Mutating a minibinder against pyrrolidone-carboxylate peptidase

The binder covers a patch of strands and loops, bordered by a helix, on pyrrolidone-carboxylate peptidase from Corynebacterium. This surface mixes aromatic and aliphatic side chains with amides and charged groups.

Target sequence: MKSVALAGAAALSVGVAAPAASASESAPTVVLTSYGAFTRDHNSSGEVAEKAKEILEQEGVQVIYQEIPTEWGSFASNLENLLEENDPDAIISLGERSGNLNAPAVELMGFNQRQGNDAVGAPGNGPVSEGGPAQRQAPEENRAAQKAASAAGNKINISYNAGRYLCNAALYTNLGFLEEGRVAHAGFVHVPARAKGAPQIEKDGEAVASFVKNLVG

Starting binder sequence: QSPEEKLIDQMQNFMNLMKNFLEVMEELNDDDDDEDDKLDQLMELIEVMVEIVQQIMQQIMKMMEEEQQQ

Backbone model:
Amino acid sequence: MKSVALAGAAALSVGVAAPAASASESAPTVVLTSYGAFTRDHNSSGEVAEKAKEILEQEGVQVIYQEIPTEWGSFASNLENLLEENDPDAIISLGERSGNLNAPAVELMGFNQRQGNDAVGAPGNGPVSEGGPAQRQAPEENRAAQKAASAAGNKINISYNAGRYLCNAALYTNLGFLEEGRVAHAGFVHVPARAKGAPQIEKDGEAVASFVKNLVG
Amino acid sequence: QSPEEKLIDQMQNFMNLMKNFLEVMEELNDDDDDEDDKLDQLMELIEVMVEIVQQIMQQIMKMMEEEQQQ
Repeated sequence: MKSVALAGAAALSVGVAAPAASASESAPTVVLTSYGAFTRDHNSSGEVAEKAKEILEQEGVQVIYQEIPTEWGSFASNLENLLEENDPDAIISLGERSGNLNAPAVELMGFNQRQGNDAVGAPGNGPVSEGGPAQRQAPEENRAAQKAASAAGNKINISYNAGRYLCNAALYTNLGFLEEGRVAHAGFVHVPARAKGAPQIEKDGEAVASFVKNLVG
Repeated sequence: QSPEEKLIDQMQNFMNLMKNFLEVMEELNDDDDDEDDKLDQLMELIEVMVEIVQQIMQQIMKMMEEEQQQ
């Protein structure tokens, strides 16, 4: 006979129910990061991240947001500390892409390479992770989540070339956490460079939120 | 990880990228608005696939050199 004993189950649901268990028990927790200003006076990823966080929280996702300094020497330890402090279900980083990008792009490939000077003038060279694989591919679920966000009416694309600067390194590092089983979901979204407070930032944030919700959902 | 396991992993990565390439090709046929973006994605995929082939060749050459030294 099953031990689903009706009296025992009823007593457990009444007598031992933790406070706010229904409010926080099944809510996914997402670490969302952005990067600070570098070549421009402003970096759009922070504003997009804050908008995405607002939307995700309204939809029942717990979001821990932090801006990461654009520095070779510290970016990985900042990401590591966020995982250790919060034990999240997912880590998603945002960064600004200069040039012609007109909508967020989910990056699907990270490379174990570093090129370019960071925000404090330190040069990037060599691998992101000594001894790690030459590249890491985002899992199929990331592309599926991007397709779902696009099908919901958002402008959001994919990319296979995150460059070889800090945004690429963050993606490669996040996918490493996924490979190690430290998170269930990981990724990176490049966002367009916009003027501070530009109205398009709301649409960018909605697209990122839809992607994240479909990924952890 | 053994040299053979590294080689198998790289071959699997190549096959996954080929699947992605075919998917983008199908989207190119269906999407008139973003044709340039899809072409860029195909070029990105080709570049990564070439890098993986180069890594595979380097791994094979390394394994052959180790065999000759024995």

The binder has 70 residues and two helices. Initially, helix 1 meets target Met109, Gln137 and Tyr160 and forms salt bridges with Glu140 and Arg143. Helix 2 lies against target Phe111, Ala134, Gln135, Ile158, Tyr160 and Asn161, with a salt bridge to Arg164. All structures and binding effects here are computed predictions, not measurements. Each variant is made from the parent, the best design up to that point, and compared with it. Mutations are always in the binder.

1. Problem: What happens when Val24, in helix 1, is mutated to Ser? Solution: The mutation is predicted to be neutral, and the parent stays. Valine only grazes target Arg143, and serine does the same, so there appears to be little at stake in making this side chain polar.

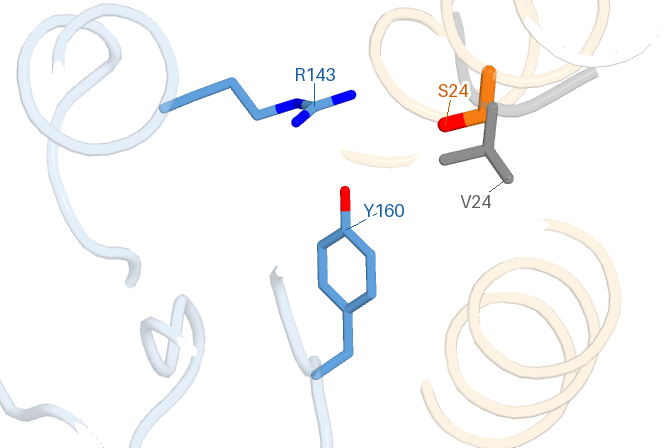
Val24 to Ser near target Arg143 and Tyr160, with the old side chain gray, the new one orange and target residues blue. In every panel, a dashed line is a polar contact in that particular model; only those that persist from model to model count as bonds in the text.

2. Problem: Does Gln58 to Lys, in helix 2, affect predicted binding? Solution: The variant matches the parent in silico and is not kept. Neither side chain makes lasting contact with the target, leaving the added positive charge without an evident partner.

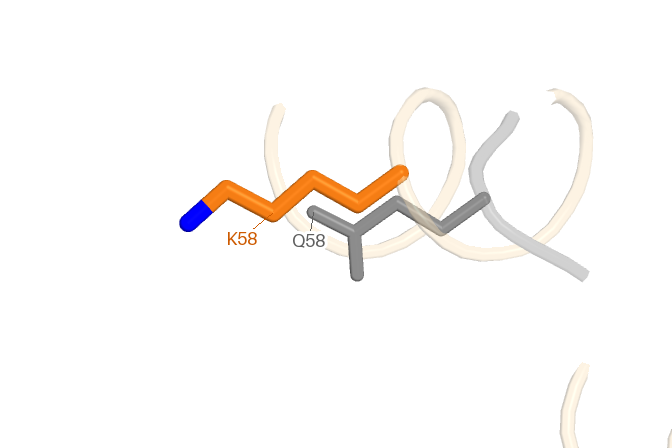
Gln58 to Lys, with no target residue near enough to show.

3. Problem: How does Glu44 to Ile, in helix 2, fare? Solution: By the model, it is about as likely to bind, so the parent stands. Glutamate hydrogen-bonds to the backbone of target Tyr160 and rests against Tyr160 and Asn161. Isoleucine cannot form that bond and lies against Phe111 and Asn161. The binder shifts, gaining contacts that include a hydrogen bond from its Asn20 to Tyr160 and losing others, including the salt bridge from its Glu51 to Arg164. The gains and losses may cancel.

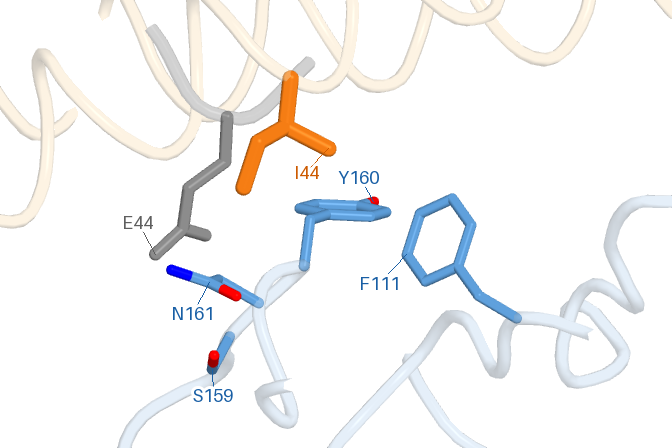
Glu44 to Ile beside target Phe111, Ser159, Tyr160 and Asn161.

4. Problem: What follows from combining Leu17 to Met in helix 1 with Leu45 to Val in helix 2? Solution: The pair is predicted to be neutral and is set aside. Position 17 stays against target Met109 while trading Gln137 for Tyr160, and position 45 still touches Tyr160. Both remain hydrophobic, which probably preserves similar packing.

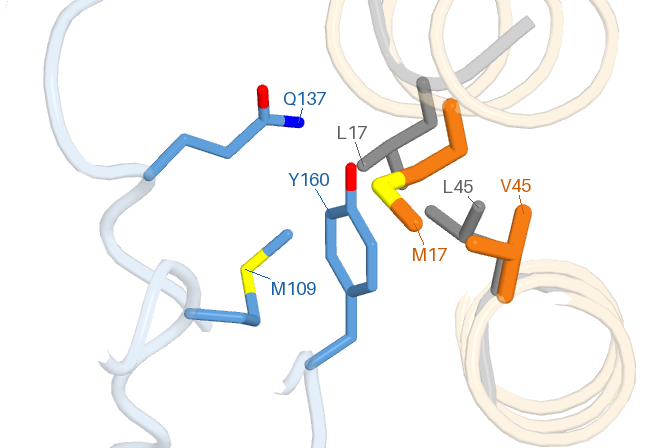
Leu17 to Met and Leu45 to Val, with target Met109, Gln137 and Tyr160.

5. Problem: What is the effect of Glu23 to Asn together with Val24 to Pro, both in helix 1? Solution: This variant underperforms in silico and is dropped. In the parent, Glu23 forms a salt bridge with target Arg143, which Val24 brushes. The variant cannot be placed reliably on the target. Asparagine lacks the charge and proline tends to disrupt helices, so either could be responsible.

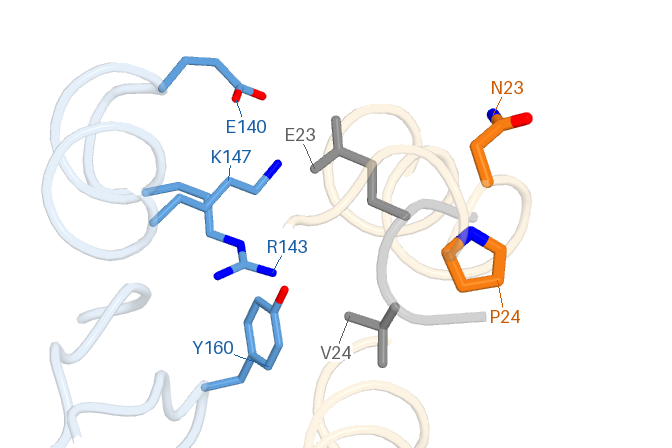
Glu23 to Asn and Val24 to Pro, with target Glu140, Arg143, Lys147 and Tyr160.

6. Problem: How does the binder respond to Gln10 to Thr in helix 1 plus Glu51 to Phe in helix 2? Solution: It becomes a poorer predicted binder, and the parent is retained. Gln10 scarcely reaches target Gln135, whereas Glu51 pairs with target Arg164. The variant's placement is too uncertain to assign contacts. Losing the charge pair is a plausible cause, but neither mutation is tested alone.

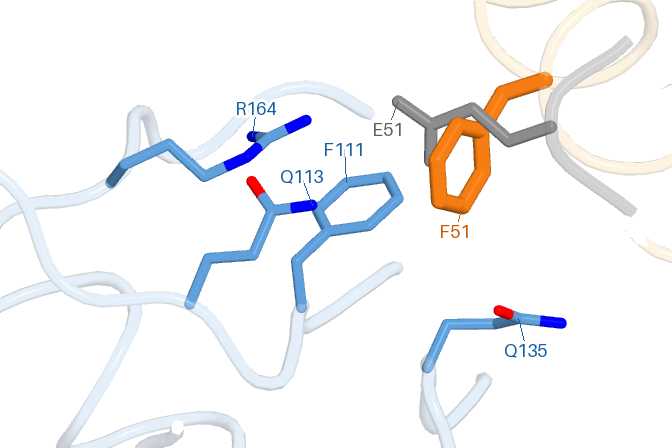
Glu51 to Phe among target Phe111, Gln113, Gln135 and Arg164.

7. Problem: What does Glu44 to Gln do in helix 2? Solution: The variant outperforms the parent in silico and replaces it. Glutamine keeps the hydrogen bond to the backbone of target Tyr160 and the contact with Asn161, though not the packing against Tyr160. Isoleucine removes both charge and hydrogen bond with no net gain, so the benefit may come from shedding the charge while keeping the bond.

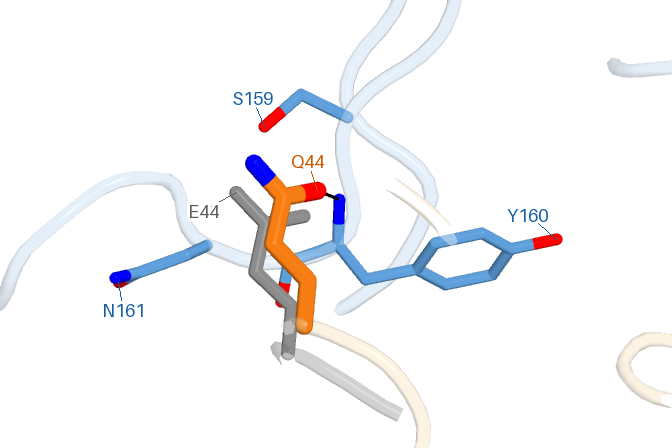
Glu44 to Gln next to target Ser159, Tyr160 and Asn161.

8. Problem: With Gln44 in place, what comes of Asp30 to Gln in helix 1? Solution: Binding is expected to be about as strong, and the mutation is not adopted. Neither residue engages the target consistently. Binder Asn13 gains packing against target Gln137, without apparent benefit.

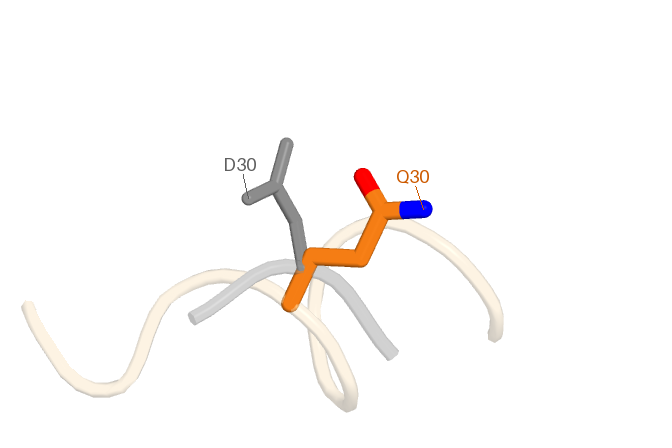
Asp30 to Gln, with no target residue within drawing range.

9. Problem: How does Asn13 to Val, in helix 1, compare with the parent? Solution: It is a far better predicted binder and becomes the new parent. Asn13 has a backbone-mediated hydrogen bond with target Gln137, whereas valine nestles against Ala134 and Gln135. The binder repositions: its Asp9 now touches Ala134 and hydrogen-bonds to that residue's backbone, and its Asn16 hydrogen-bonds to Gln135. Helix 2 gives up the hydrogen bond from Asp37 to target Asn157 and the packing of Val48 against Met109 and Ile52 against Gln135. A compact nonpolar side chain seems to let helix 1 settle more favorably around Ala134.

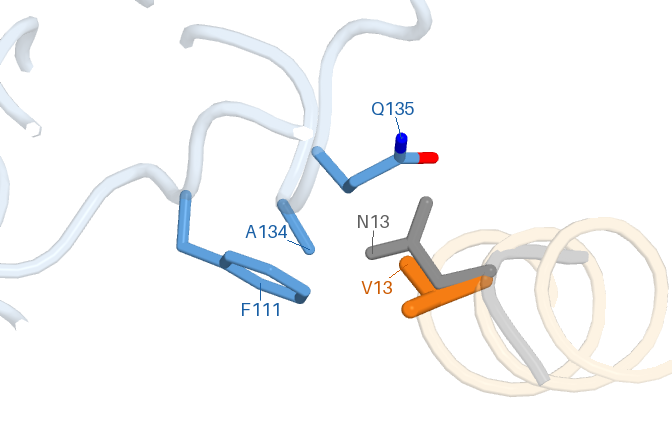
Asn13 to Val, with the old binder overlaid on the new pose, near target Phe111, Ala134 and Gln135.

10. Problem: What happens with Val13 to Met in helix 1 and Gln44 to Leu in helix 2? Solution: The variant is far less likely to bind, by the model, and is discarded. In the parent, Val13 fits against target Ala134 and Gln135, while Gln44 touches Ser159 and Asn161 and bonds to the Tyr160 backbone. No dependable arrangement emerges for the variant. Methionine may be too long, and leucine's side chain cannot hydrogen-bond, but their contributions cannot be separated.

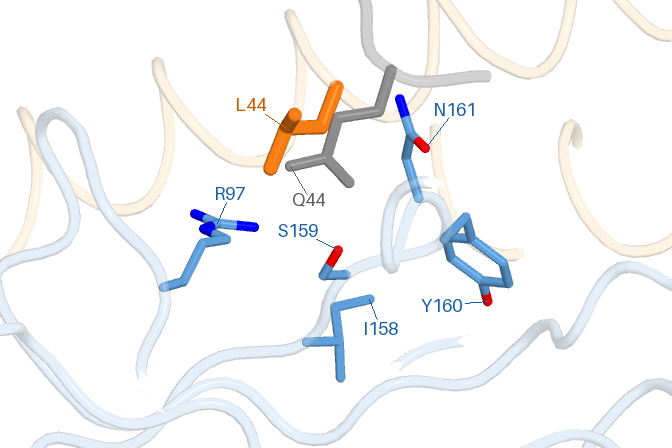
Gln44 to Leu with target Arg97, Ile158, Ser159, Tyr160 and Asn161.

11. Problem: What is predicted for Val48 to Ser, in helix 2? Solution: It performs about equally in silico, and valine stays. Valine sits against target Phe111 and Asn161, while serine only skims these, Tyr160 and Arg164. Close packing at this position appears dispensable.

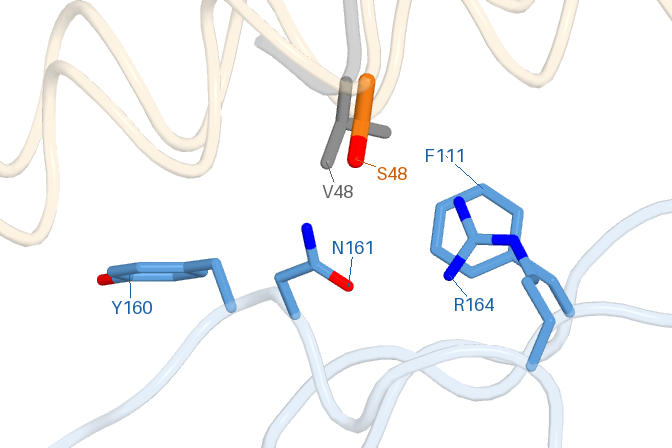
Val48 to Ser amid target Phe111, Tyr160, Asn161 and Arg164.

12. Problem: What is predicted for Val48 to Tyr? Solution: The variant is expected to be a weaker binder and is rejected. Tyrosine retains valine's contacts with target Phe111 and Asn161 and adds a hydrogen bond to Asn161. However, binder Glu51 loses its salt bridge to Arg164, and Gln44 its contact with Ser159. Since serine is tolerated, the ring's bulk probably disturbs its neighbors.

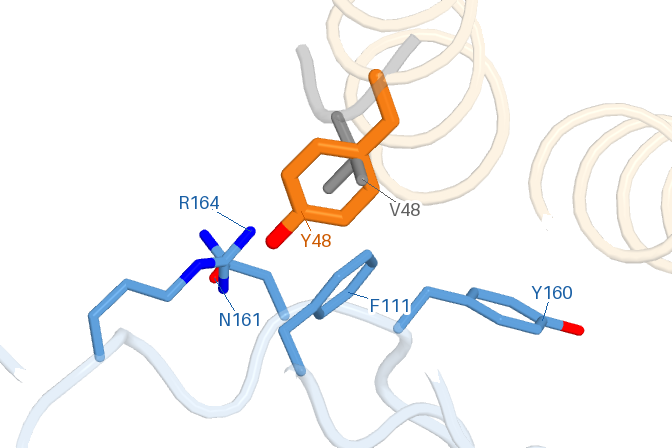
Val48 to Tyr amid target Phe111, Tyr160, Asn161 and Arg164.

13. Problem: How does Gln41 to Arg, in helix 2, turn out? Solution: It is predicted to be deleterious, so glutamine remains. Both residues lie against target Ile158 and Tyr160, but arginine loses the hydrogen bond to the Ile158 backbone and brings a positive charge near target Arg143. The salt bridge from binder Glu23 to Arg143 also disappears. Charge repulsion is a likely contributor.

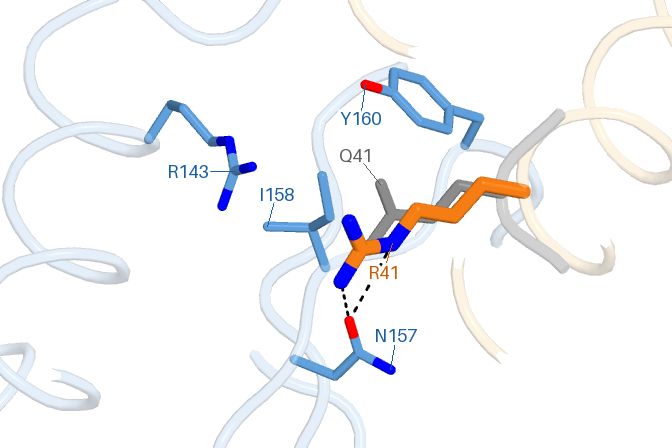
Gln41 to Arg near target Arg143, Asn157, Ile158 and Tyr160.

14. Problem: What results from Gln10 to Trp with Asn20 to Val, both in helix 1? Solution: The pair is predicted to be beneficial, and both mutations enter the parent. Gln10 has no persistent contact, whereas tryptophan reaches target Gln113 and Ala134. Valine gives up Asn20's hydrogen bond to target Gln137, keeps its contact with Tyr160 and adds Met109. Binder Val13 and Ile52 gain contact with Phe111 and Asn16 bonds to Gln137, while Glu23 loses its salt bridge to Arg143. Broader nonpolar packing may explain the gain, though neither mutation can be credited alone.

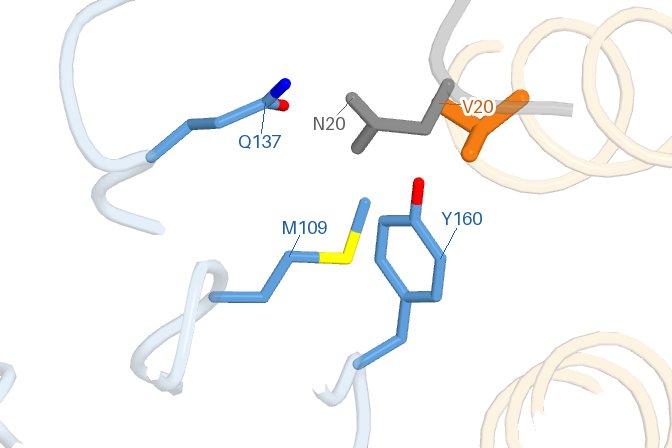
Asn20 to Val beside target Met109, Gln137 and Tyr160.

15. Problem: Does Asp37 to Gln, in helix 2, alter the prediction? Solution: The variant is a comparable predicted binder and is not carried forward. Aspartate has only marginal contact with target Asn157, while the longer glutamine hydrogen-bonds to it. The new bond brings no evident advantage, perhaps because water could serve equally well.

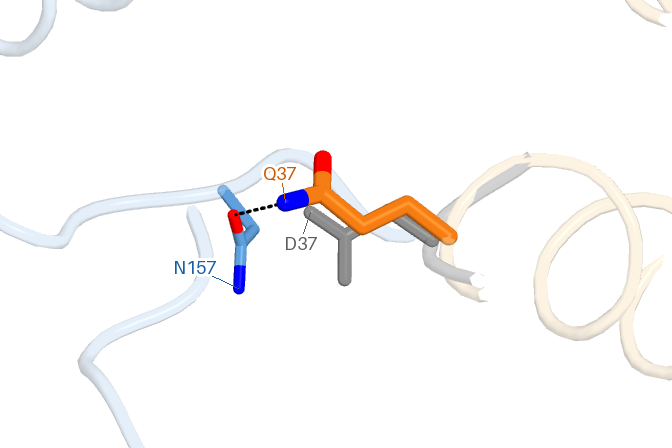
Asp37 to Gln next to target Asn157.

16. Problem: What is the effect of Glu26 to Gln, in helix 1? Solution: It is predicted to be neutral, leaving the parent unchanged. Neither the acid nor the amide has a regular partner on the target, so this charge seems unimportant to the interface.

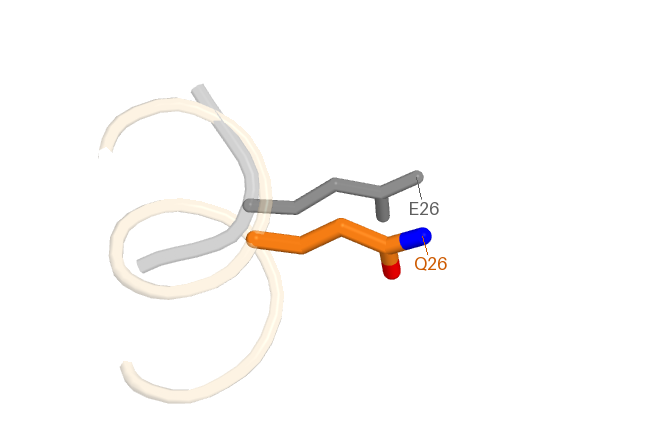
Glu26 to Gln, with no target residue close enough to appear.

17. Problem: How does Gln69 to Asn, in helix 2, fare? Solution: The variant is level with the parent in silico and is not kept. Both amides sit near the binder's C terminus without sustained target contact, which probably explains the indifference to length.

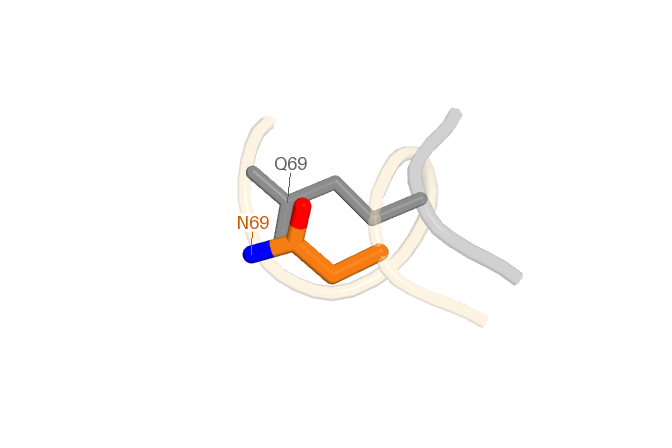
Gln69 to Asn, with no target residue nearby to draw.

The best design overall is variant 14, which carries Gln10 to Trp, Asn13 to Val, Asn20 to Val and Glu44 to Gln. It is a far better predicted binder than the starting design, and its interface is modelled with confidence.

Final binder sequence: QSPEEKLIDWMQVFMNLMKVFLEVMEELNDDDDDEDDKLDQLMQLIEVMVEIVQQIMQQIMKMMEEEQQQ

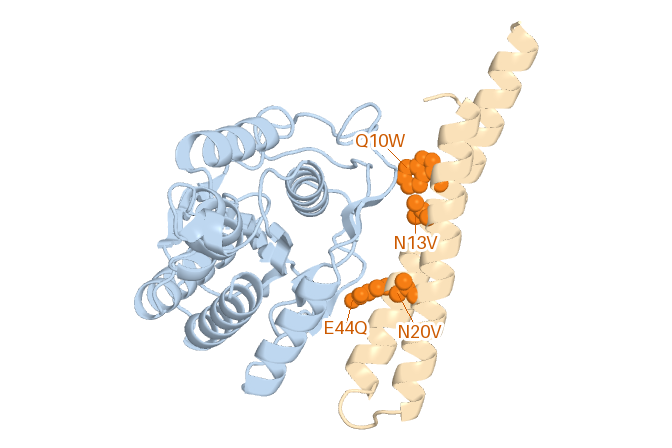
The final complex, with the target pale blue, the binder pale orange and side chains that differ from the start as orange spheres.

For this target, the predictions favor a nonpolar face on helix 1. The clearest preference is for compact Val13, which sits against target Phe111, Ala134 and Gln135. Trp10 and Val20 are favored as a pair, the first reaching target Gln113 and Ala134, the second Met109 and Tyr160. Binder Leu17, Val24, Leu45, Val48 and Ile52 extend the packing over target Met109, Phe111 and Tyr160.

Around that face, the predictions favor well-placed polar groups, especially an uncharged amide at binder position 44 that bonds to the backbone of target Tyr160. In the final model, binder Asp9, Asn16, Glu47 and Gln55 hydrogen-bond to the target, and Glu27 and Glu51 pair with target Arg143 and Arg164 respectively, although none is tested in isolation.

The predictions disfavor arginine at binder position 41, close to target Arg143, and a bulky ring at 48. They also disfavor Asn23 with Pro24, Thr10 with Phe51 and, most strongly, Met13 with Leu44. The mutations tried at positions 26, 30, 58 and 69, which lack stable target contacts, leave predicted binding about the same.